# Sequence changes in a minibinder against KdpD

The target was the osmosensitive K+ channel histidine kinase KdpD from Burkholderia, or possibly one domain of it, and the binder was a helical protein of 92 residues.

Target sequence: MPEPAAIAQPVATPLRIVVVDDNRDSADTLAVLLQMKGHAPRVAYRADEALALARDFVPHLMLVDLTMPDVDGFTLLYELRAIDALRDTTCVALSGHARASDLARTERAGFDDHLVKPVEMVVLDALLERVAHRIQRTP

Starting binder sequence: DLERLRRRLRRKAREIFADYGDPRDLRELREFAREIPAASPREAVLFAEALYLYRAEAARAELTREEREEARRRIREVIRRLRERRAARRAQ

Computed backbone of the complex, before any changes:
């Protein structure tokens, strides 16, 4: 069967996504992957960059690495939640492991979900679908 | 635009291989990087996934041997799917 002529596989609801990870190559590679899936990713390598970008871009989804030098992902989330324009933004934590205590901590902090790096494509696709459905229901 | 994405993907692959070394036991990953200009959209997505997984594994100096072997298995599975898509396209 011939492949579709489309540049990337179409998605029903393209999402504005910010990837926040101090590991530049990891963040950039994930962003390229998301863009090839039909979404609109942007990258921030530090928490202050992420905050500034989020104010301007108003993402549907932020993927936030918890372990960053200087300002960690928990502090970033706290600051994001203080911004009214971002009240509908889905914020998902990324970490190297997800012990029960880690999951409890991210939930208490107000993250909408917690994923273990590297994120499996099945898991990523499911997350993207949930966010897309949430957007379609939110006035 | 697919051509711009192909160029971005190839550039990122070169940077990763320069920074973290040649993926010697993943020779097909390096081979596919050189073939990106001819990749279909599905092949490009699979390559991006394989590159993402490789980068994640290559950056982790603290992985146990078991964890590194599992990471490599995941990469090889994506490479297998990429190989299959490429073969199917060429048979058309």
């Amino acid at each position: 069967m011939p492949e579709p002529a489309a540049i990337a596989q179409p998605v029903a609801t393209p999402l504005r996504i910010v990837v926040v990870d101090d590991n530049r190559d990891s963040a950039d590679t994930l962003a390229v992957l998301l863009q090839m899936k039909g979404h609109a990713p942007r990258v921030a390598y530090r928490a202050d960059e992420a905050l500034a970008l989020a104010r301007d871009f108003v993402p549907h989804l932020m993927l936030v690495d918890l372990t960053m030098p200087d300002v960690d992902g928990f502090t970033l989330l706290y600051e994001l939640r203080a911004i009214d324009a971002l009240r509908d933004t889905t914020c998902v934590a990324l970490s190297g492991h997800a012990r029960a205590s880690d999951l409890a901590r991210t939930e208490r902090a107000g993250f909408d979900d917690h994923l273990v790096k590297p994120v499996e494509m099945v898991v990523l696709d499911a997350l993207l679908e949930r966010v897309a459905h949430r957007i379609q229901r939110t006035p | 635009d697919l051509e711009r994405l192909r160029r971005r993907l190839r550039r990122k692959a070169r940077e990763i291989f320069a920074d973290y070394g040649d993926p010697r036991d993943l020779r097909e990953l390096r081979e596919f990087a050189r073939e990106i200009p001819a990749a279909s959209p599905r092949e490009a997505v699979l390559f991006a996934e394989a590159l993402y997984l490789y980068r994640a594994e290559a950056a982790r100096a603290e992985l146990t041997r078991e964890e590194r072997e599992e990471a490599r298995r995941r990469i090889r599975e994506v490479i297998r799917r990429l190989r299959e898509r490429r073969a199917a396209r060429r048979a058309q």

The site centred on a target helix running from acidic D25 and D28, through T29, to hydrophobic V32, L33 and M36. Nearby lay target P118, V119 and M121, and an N-terminal loop including A6 and I7. The binder faced this surface mainly with helices 1 and 3.

Every structure and change in binding described here was predicted, and none was measured. Each mutant carried one or more replacements in the binder and was compared with the baseline, the best design up to that point.

## 1. K12R, S40R and Y52R

The binder was modified through K12R, S40R and Y52R, and its predicted affinity fell sharply. The mutant could not be placed reliably on the target. In the baseline, binder Y52 had lain against target T29, L30, P118, V119 and M121 and hydrogen-bonded to the V119 backbone. Putting a charge in that largely nonpolar patch was the likeliest problem, since K12R conserved charge and binder S40 had no stable contact. The starting design remained the baseline.

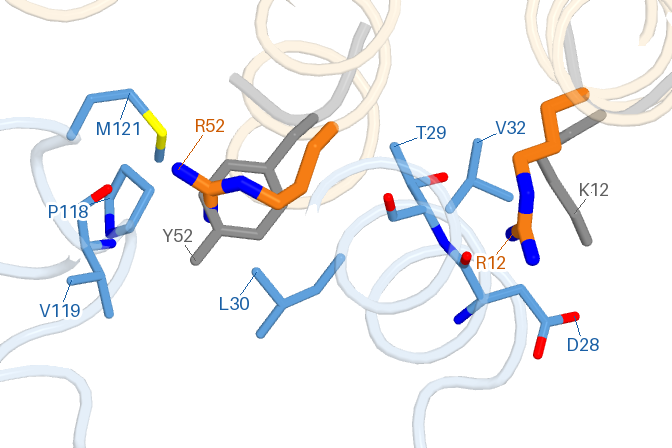
Y52R and K12R are laid onto the earlier pose near target D28, T29, P118 and M121, with old side chains gray, new ones orange and target residues blue. Dashes in these pictures mark polar contacts in a single prediction; a bond that most other predictions lack is treated as absent in the text.

## 2. D1M and V45F

On this prediction, D1M and V45F made binding stronger. On binder helix 3, V45 had reached only target M36, whereas the larger phenylalanine also met A6, I7, L33, K37 and M121. Binder M1 merely grazed target Q35, so the ring's broad coverage probably mattered more, although the two were not tested apart. Both replacements were carried forward.

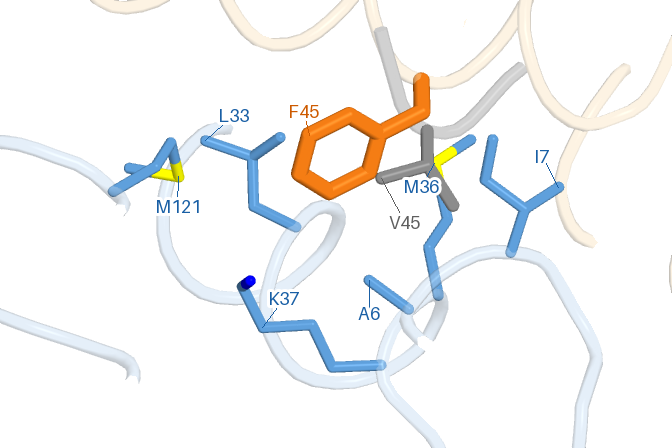
V45F is shown with target A6, I7, L33, M36, K37 and M121.

## 3. A48Q and R74I

The complex bearing A48Q and R74I was predicted to be much looser than the baseline, and no dependable arrangement emerged. Binder A48 had sat against target L33 and M36, where a longer, polar glutamine may not have fitted. Binder R74, on helix 4, had touched target E120, so its removal could also have contributed. Neither replacement was kept.

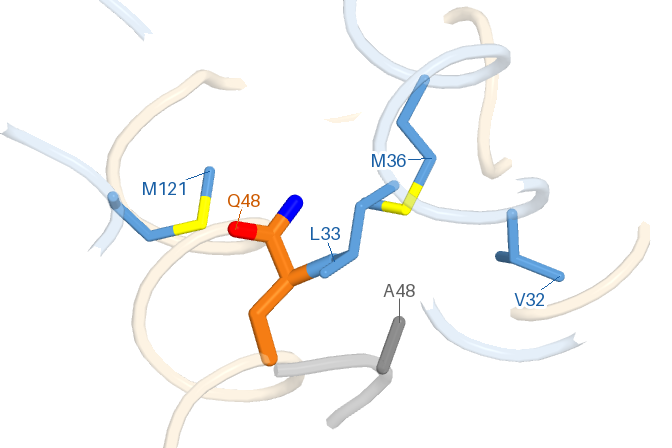
A48Q is shown with target V32, L33, M36 and M121.

## 4. P41G

Swapping in P41G left the design a stronger predicted binder. The proline, at the start of helix 3, had touched target I7, while glycine made no lasting contact. Further along, binder Y52 traded target T29 for S26 and V119, binder R60 gained a hydrogen bond to the target G96 backbone, and binder R55 lost one to target N23. A more flexible backbone may have let the helix settle differently. This mutant became the baseline.

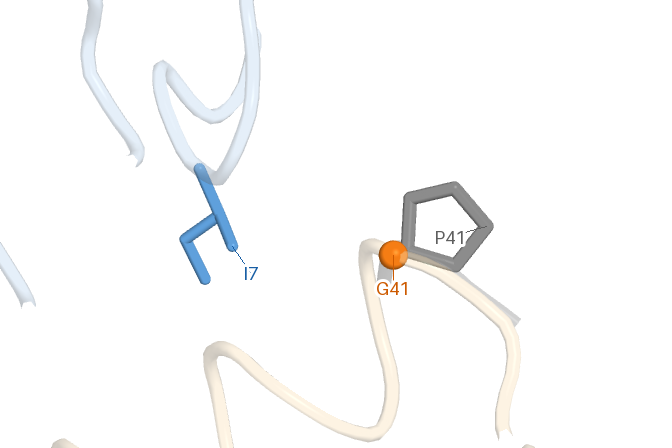
P41G is shown beside target I7.

## 5. A56Y

With A56Y, the binder's computed affinity fell. On helix 3, alanine had touched only target P118, and tyrosine added S26 and K117. However, binder R60 lost its bond to target G96, and binder R8 lost contact with target V32. The ring may have made room by displacing the binder, so added local contacts did not mean a better fit. Alanine was retained.

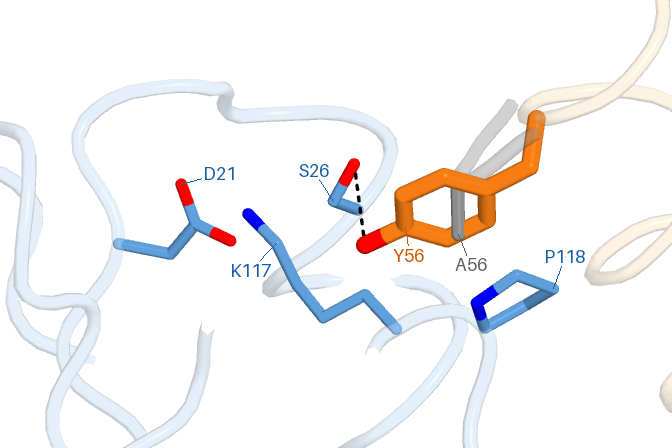
A56Y is shown with target D21, S26, K117 and P118.

## 6. E15R, A56Y and A58M

Together, E15R, A56Y and A58M were predicted to weaken binding. On binder helix 1, R15 turned a like-charge pairing with target D25 into a salt bridge, while position 58 stayed out of contact. Binder Y56 pressed on target K117 and P118, and binder Y52 lost target M121. The tyrosine at 56, already unfavorable alone, may have masked any benefit from the new charge. The baseline stood.

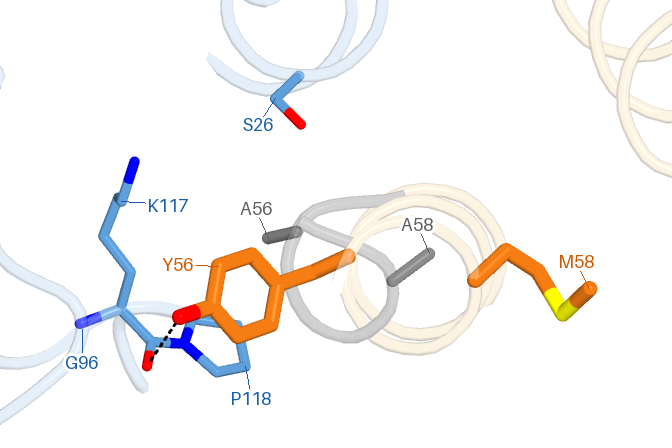
A56Y and A58M are shown with target S26, G96, K117 and P118.

## 7. R42I and F45L

The modelled complex with R42I and F45L was looser than the baseline. Binder F45 had covered target I7, L33, M36, K37 and M121, but leucine reached only M36. Binder position 42 just brushed the target's N-terminal loop in either form, suggesting that the loss came mainly from giving up the broad aromatic ring. Both replacements were dropped.

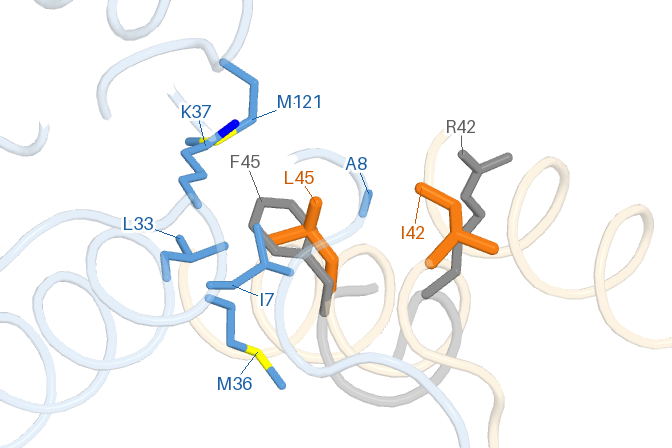
F45L and R42I are shown with target I7, A8, L33, M36, K37 and M121.

## 8. A56I

Introducing A56I gave a far weaker predicted binder. Isoleucine touched target P118, as alanine had, while binder Y52 shifted from target S26 and V119 to T29. The contacts did not explain so large a drop. Isoleucine branches close to the backbone and may have been awkward in a confined spot, consistent with the tyrosine result. Alanine again stayed.

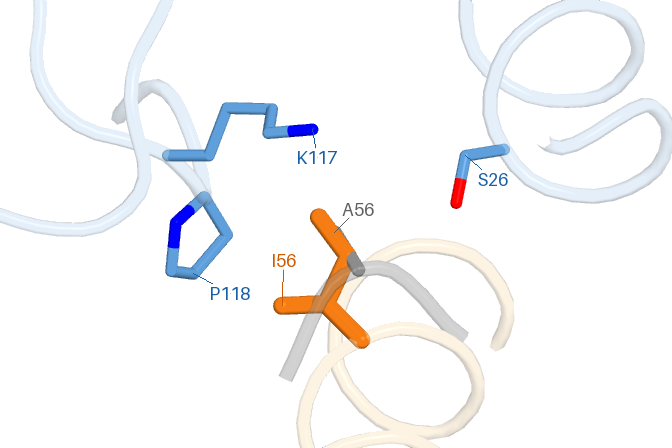
A56I is shown with target S26, K117 and P118.

## 9. A44L

The binder was altered by A44L, and its predicted affinity held roughly steady. Both side chains at this helix 3 position only skimmed target M36, so the extra hydrophobic bulk apparently found nothing more to cover. The replacement was not adopted.

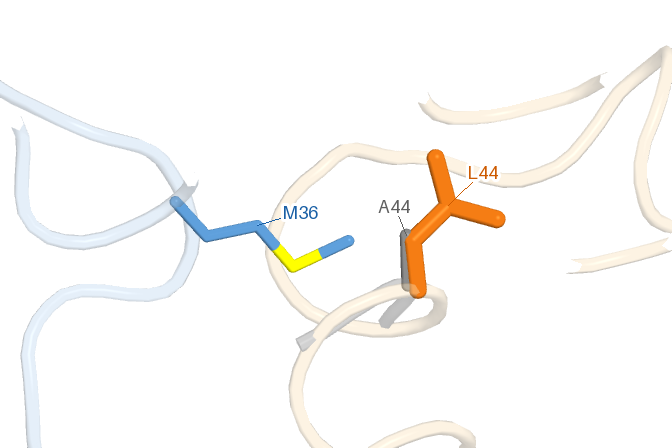
A44L is shown beside target M36.

## 10. K12I, E15R and R55N

In the prediction, K12I, E15R and R55N strengthened binding. Binder I12 gave up the lysine's salt bridges to target D25 and D28 but still rested against D28. Binder R15 now bridged both acids, where glutamate had placed a like charge near D25, and binder R8 also paired with D28. On helix 3, binder N55 exchanged a salt bridge with target D25 for a hydrogen bond to target N23. Better charge matching plausibly helped, though no single replacement could be credited. All three entered the baseline.

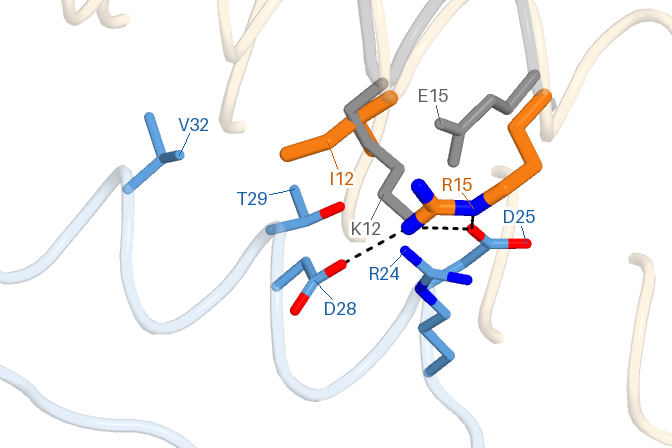
K12I and E15R are shown with target R24, D25, D28, T29 and V32.

## 11. R42Y

The complex carrying R42Y was expected to be about as tight as the baseline. Early in binder helix 3, arginine had grazed target P4, A5 and A6, whereas tyrosine lay against E3 and P4. Contacts with this possibly mobile end of the target seemed to count for little, and arginine was kept.

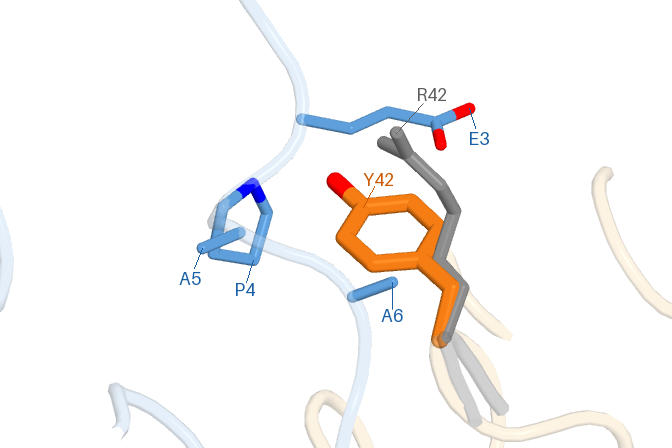
R42Y is shown with target E3, P4, A5 and A6.

## 12. R15E and F45I

Swapping in R15E and F45I left a much weaker binder in the prediction. Binder E15 put a negative charge beside target D25 and D28 in place of the salt bridges. Binder I45 kept target M36 but lost A6, L33, K37 and M121. Charge pairing and hydrophobic coverage thus suffered together, and their shares could not be separated. The mutant was discarded.

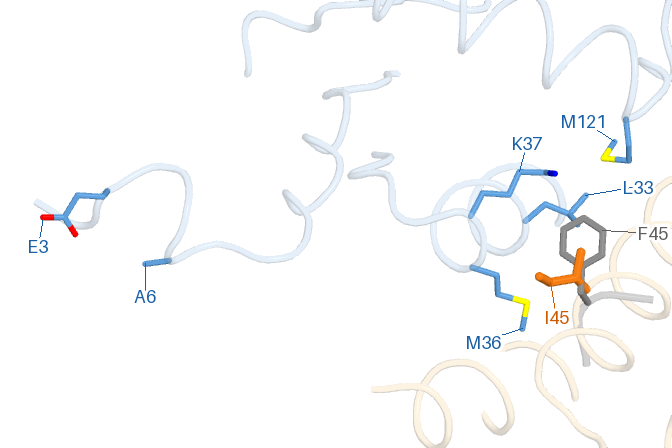
F45I is shown with target E3, A6, L33, M36, K37 and M121.

## 13. R81K

After R81K, computed affinity stayed about level. Neither side chain at this helix 4 position engaged the target consistently, and the positive charge was conserved. The baseline was unchanged.

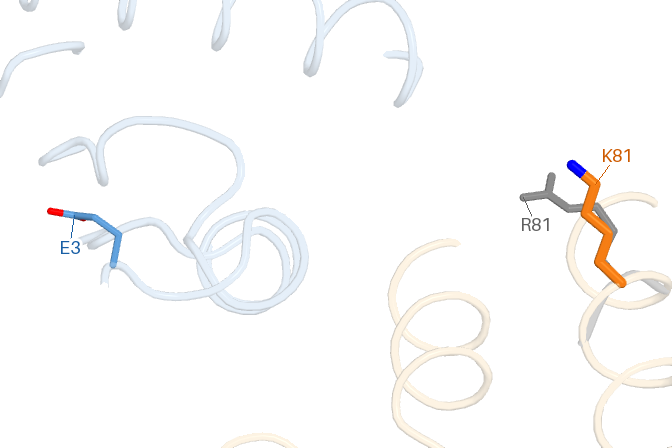
R81K is shown with target E3.

## 14. L9N

On this prediction, L9N made binding far weaker. Binder L9, on helix 1, had only lightly touched target V32 and M36, and asparagine held no contact. Elsewhere, binder F45 lost target M121 and binder N55 lost its bond to target N23. Leucine may therefore have supported the binder's helices in a way that a polar side chain could not. It was retained.

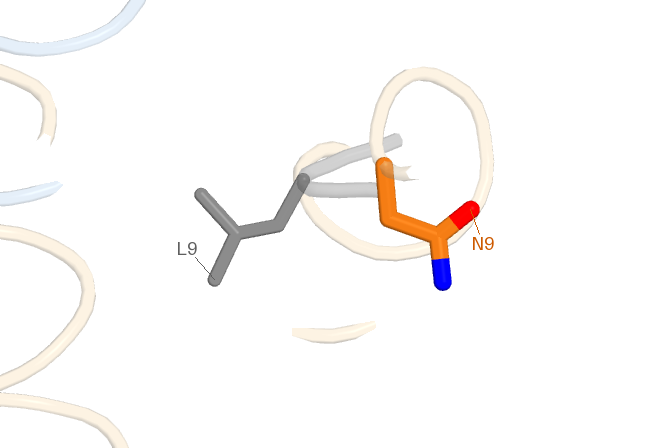
L9N is shown with the old binder laid onto the new pose and no target residue near enough to draw.

## 15. D19K, E28L and A56Y

The complex formed with D19K, E28L and A56Y was computed to be looser than the baseline. Binder K19 removed a like charge near target D25 but hardly touched it, and binder position 28, on helix 2, stayed off the interface. Binder Y56 met target K117 and P118 and hydrogen-bonded to the K117 backbone, yet binder Y52 again lost target M121. Bulk at 56 remained the likeliest cause, and nothing was carried forward.

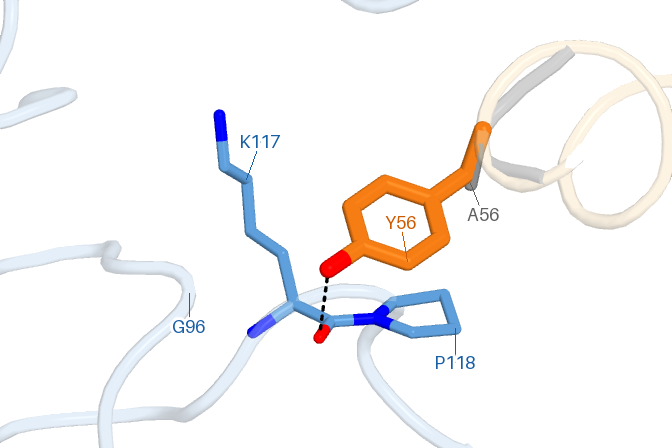
A56Y is shown with target G96, K117 and P118.

## 16. R8F, F45Y and A59F

Bringing in R8F, F45Y and A59F produced a weaker predicted binder. Binder F8 lay against target D28 and V32 but could not keep the salt bridge to D28. Binder Y45 gained a hydrogen bond to target K37 while losing A6 and M121, and binder F59 made fuller contact with target N23. The losses at either 8 or 45 could have outweighed these gains. The baseline was kept.

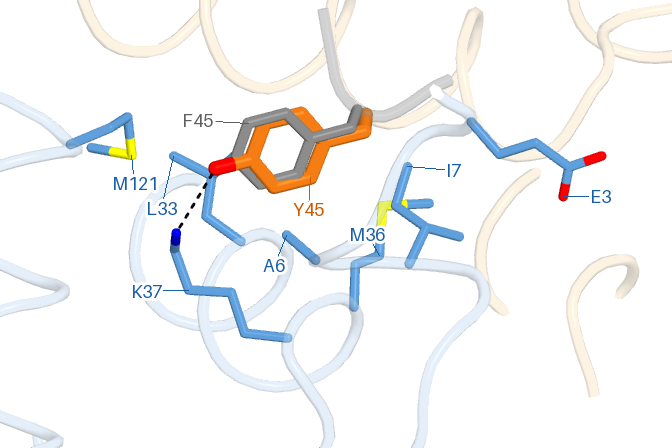
F45Y is shown with target E3, A6, I7, L33, M36, K37 and M121.

## The resulting design and the target's preferences

The best design was mutant 10, which carried D1M, K12I, E15R, P41G, V45F and R55N. It was predicted to bind far better than the starting design, with a confidently modelled interface.

Final binder sequence: MLERLRRRLRRIARRIFADYGDPRDLRELREFAREIPAASGREAFLFAEALYLYNAEAARAELTREEREEARRRIREVIRRLRERRAARRAQ

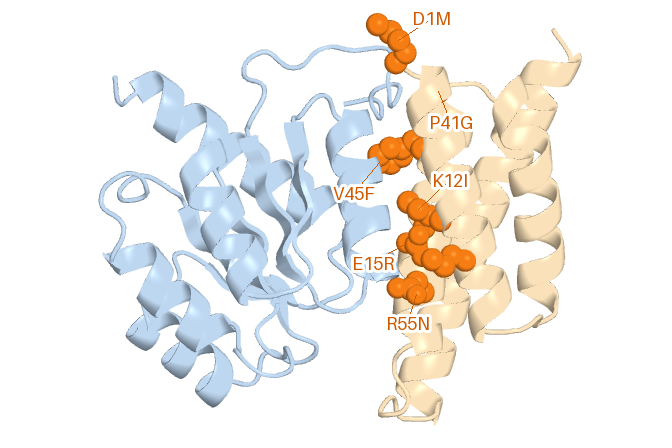
The whole final complex is shown with the target pale blue, the binder pale orange and side chains that differ from the start as orange spheres.

The predictions favored two aromatic anchors on binder helix 3: phenylalanine at 45, over target L33, M36, K37 and M121, and tyrosine at 52, between the target helix and P118 to M121. They favored small alanines at binder 48 and 56, and glycine over proline at 41. Of these preferences, only those at 41 and 56 were tested in isolation.

Opposite target D25 and D28, the favored design offered positive charge from binder R8 and R15, with I12 alongside and N55 hydrogen-bonded to target N23. It also kept hydrophobic leucine at binder 9, despite that residue's slight direct contact.

The predictions argued against bulk at binder 56 and polar asparagine at 9. Less directly, through combined replacements, they also disfavored an acid at 15, an aliphatic side chain or tyrosine at 45, glutamine at 48 and arginine at 52.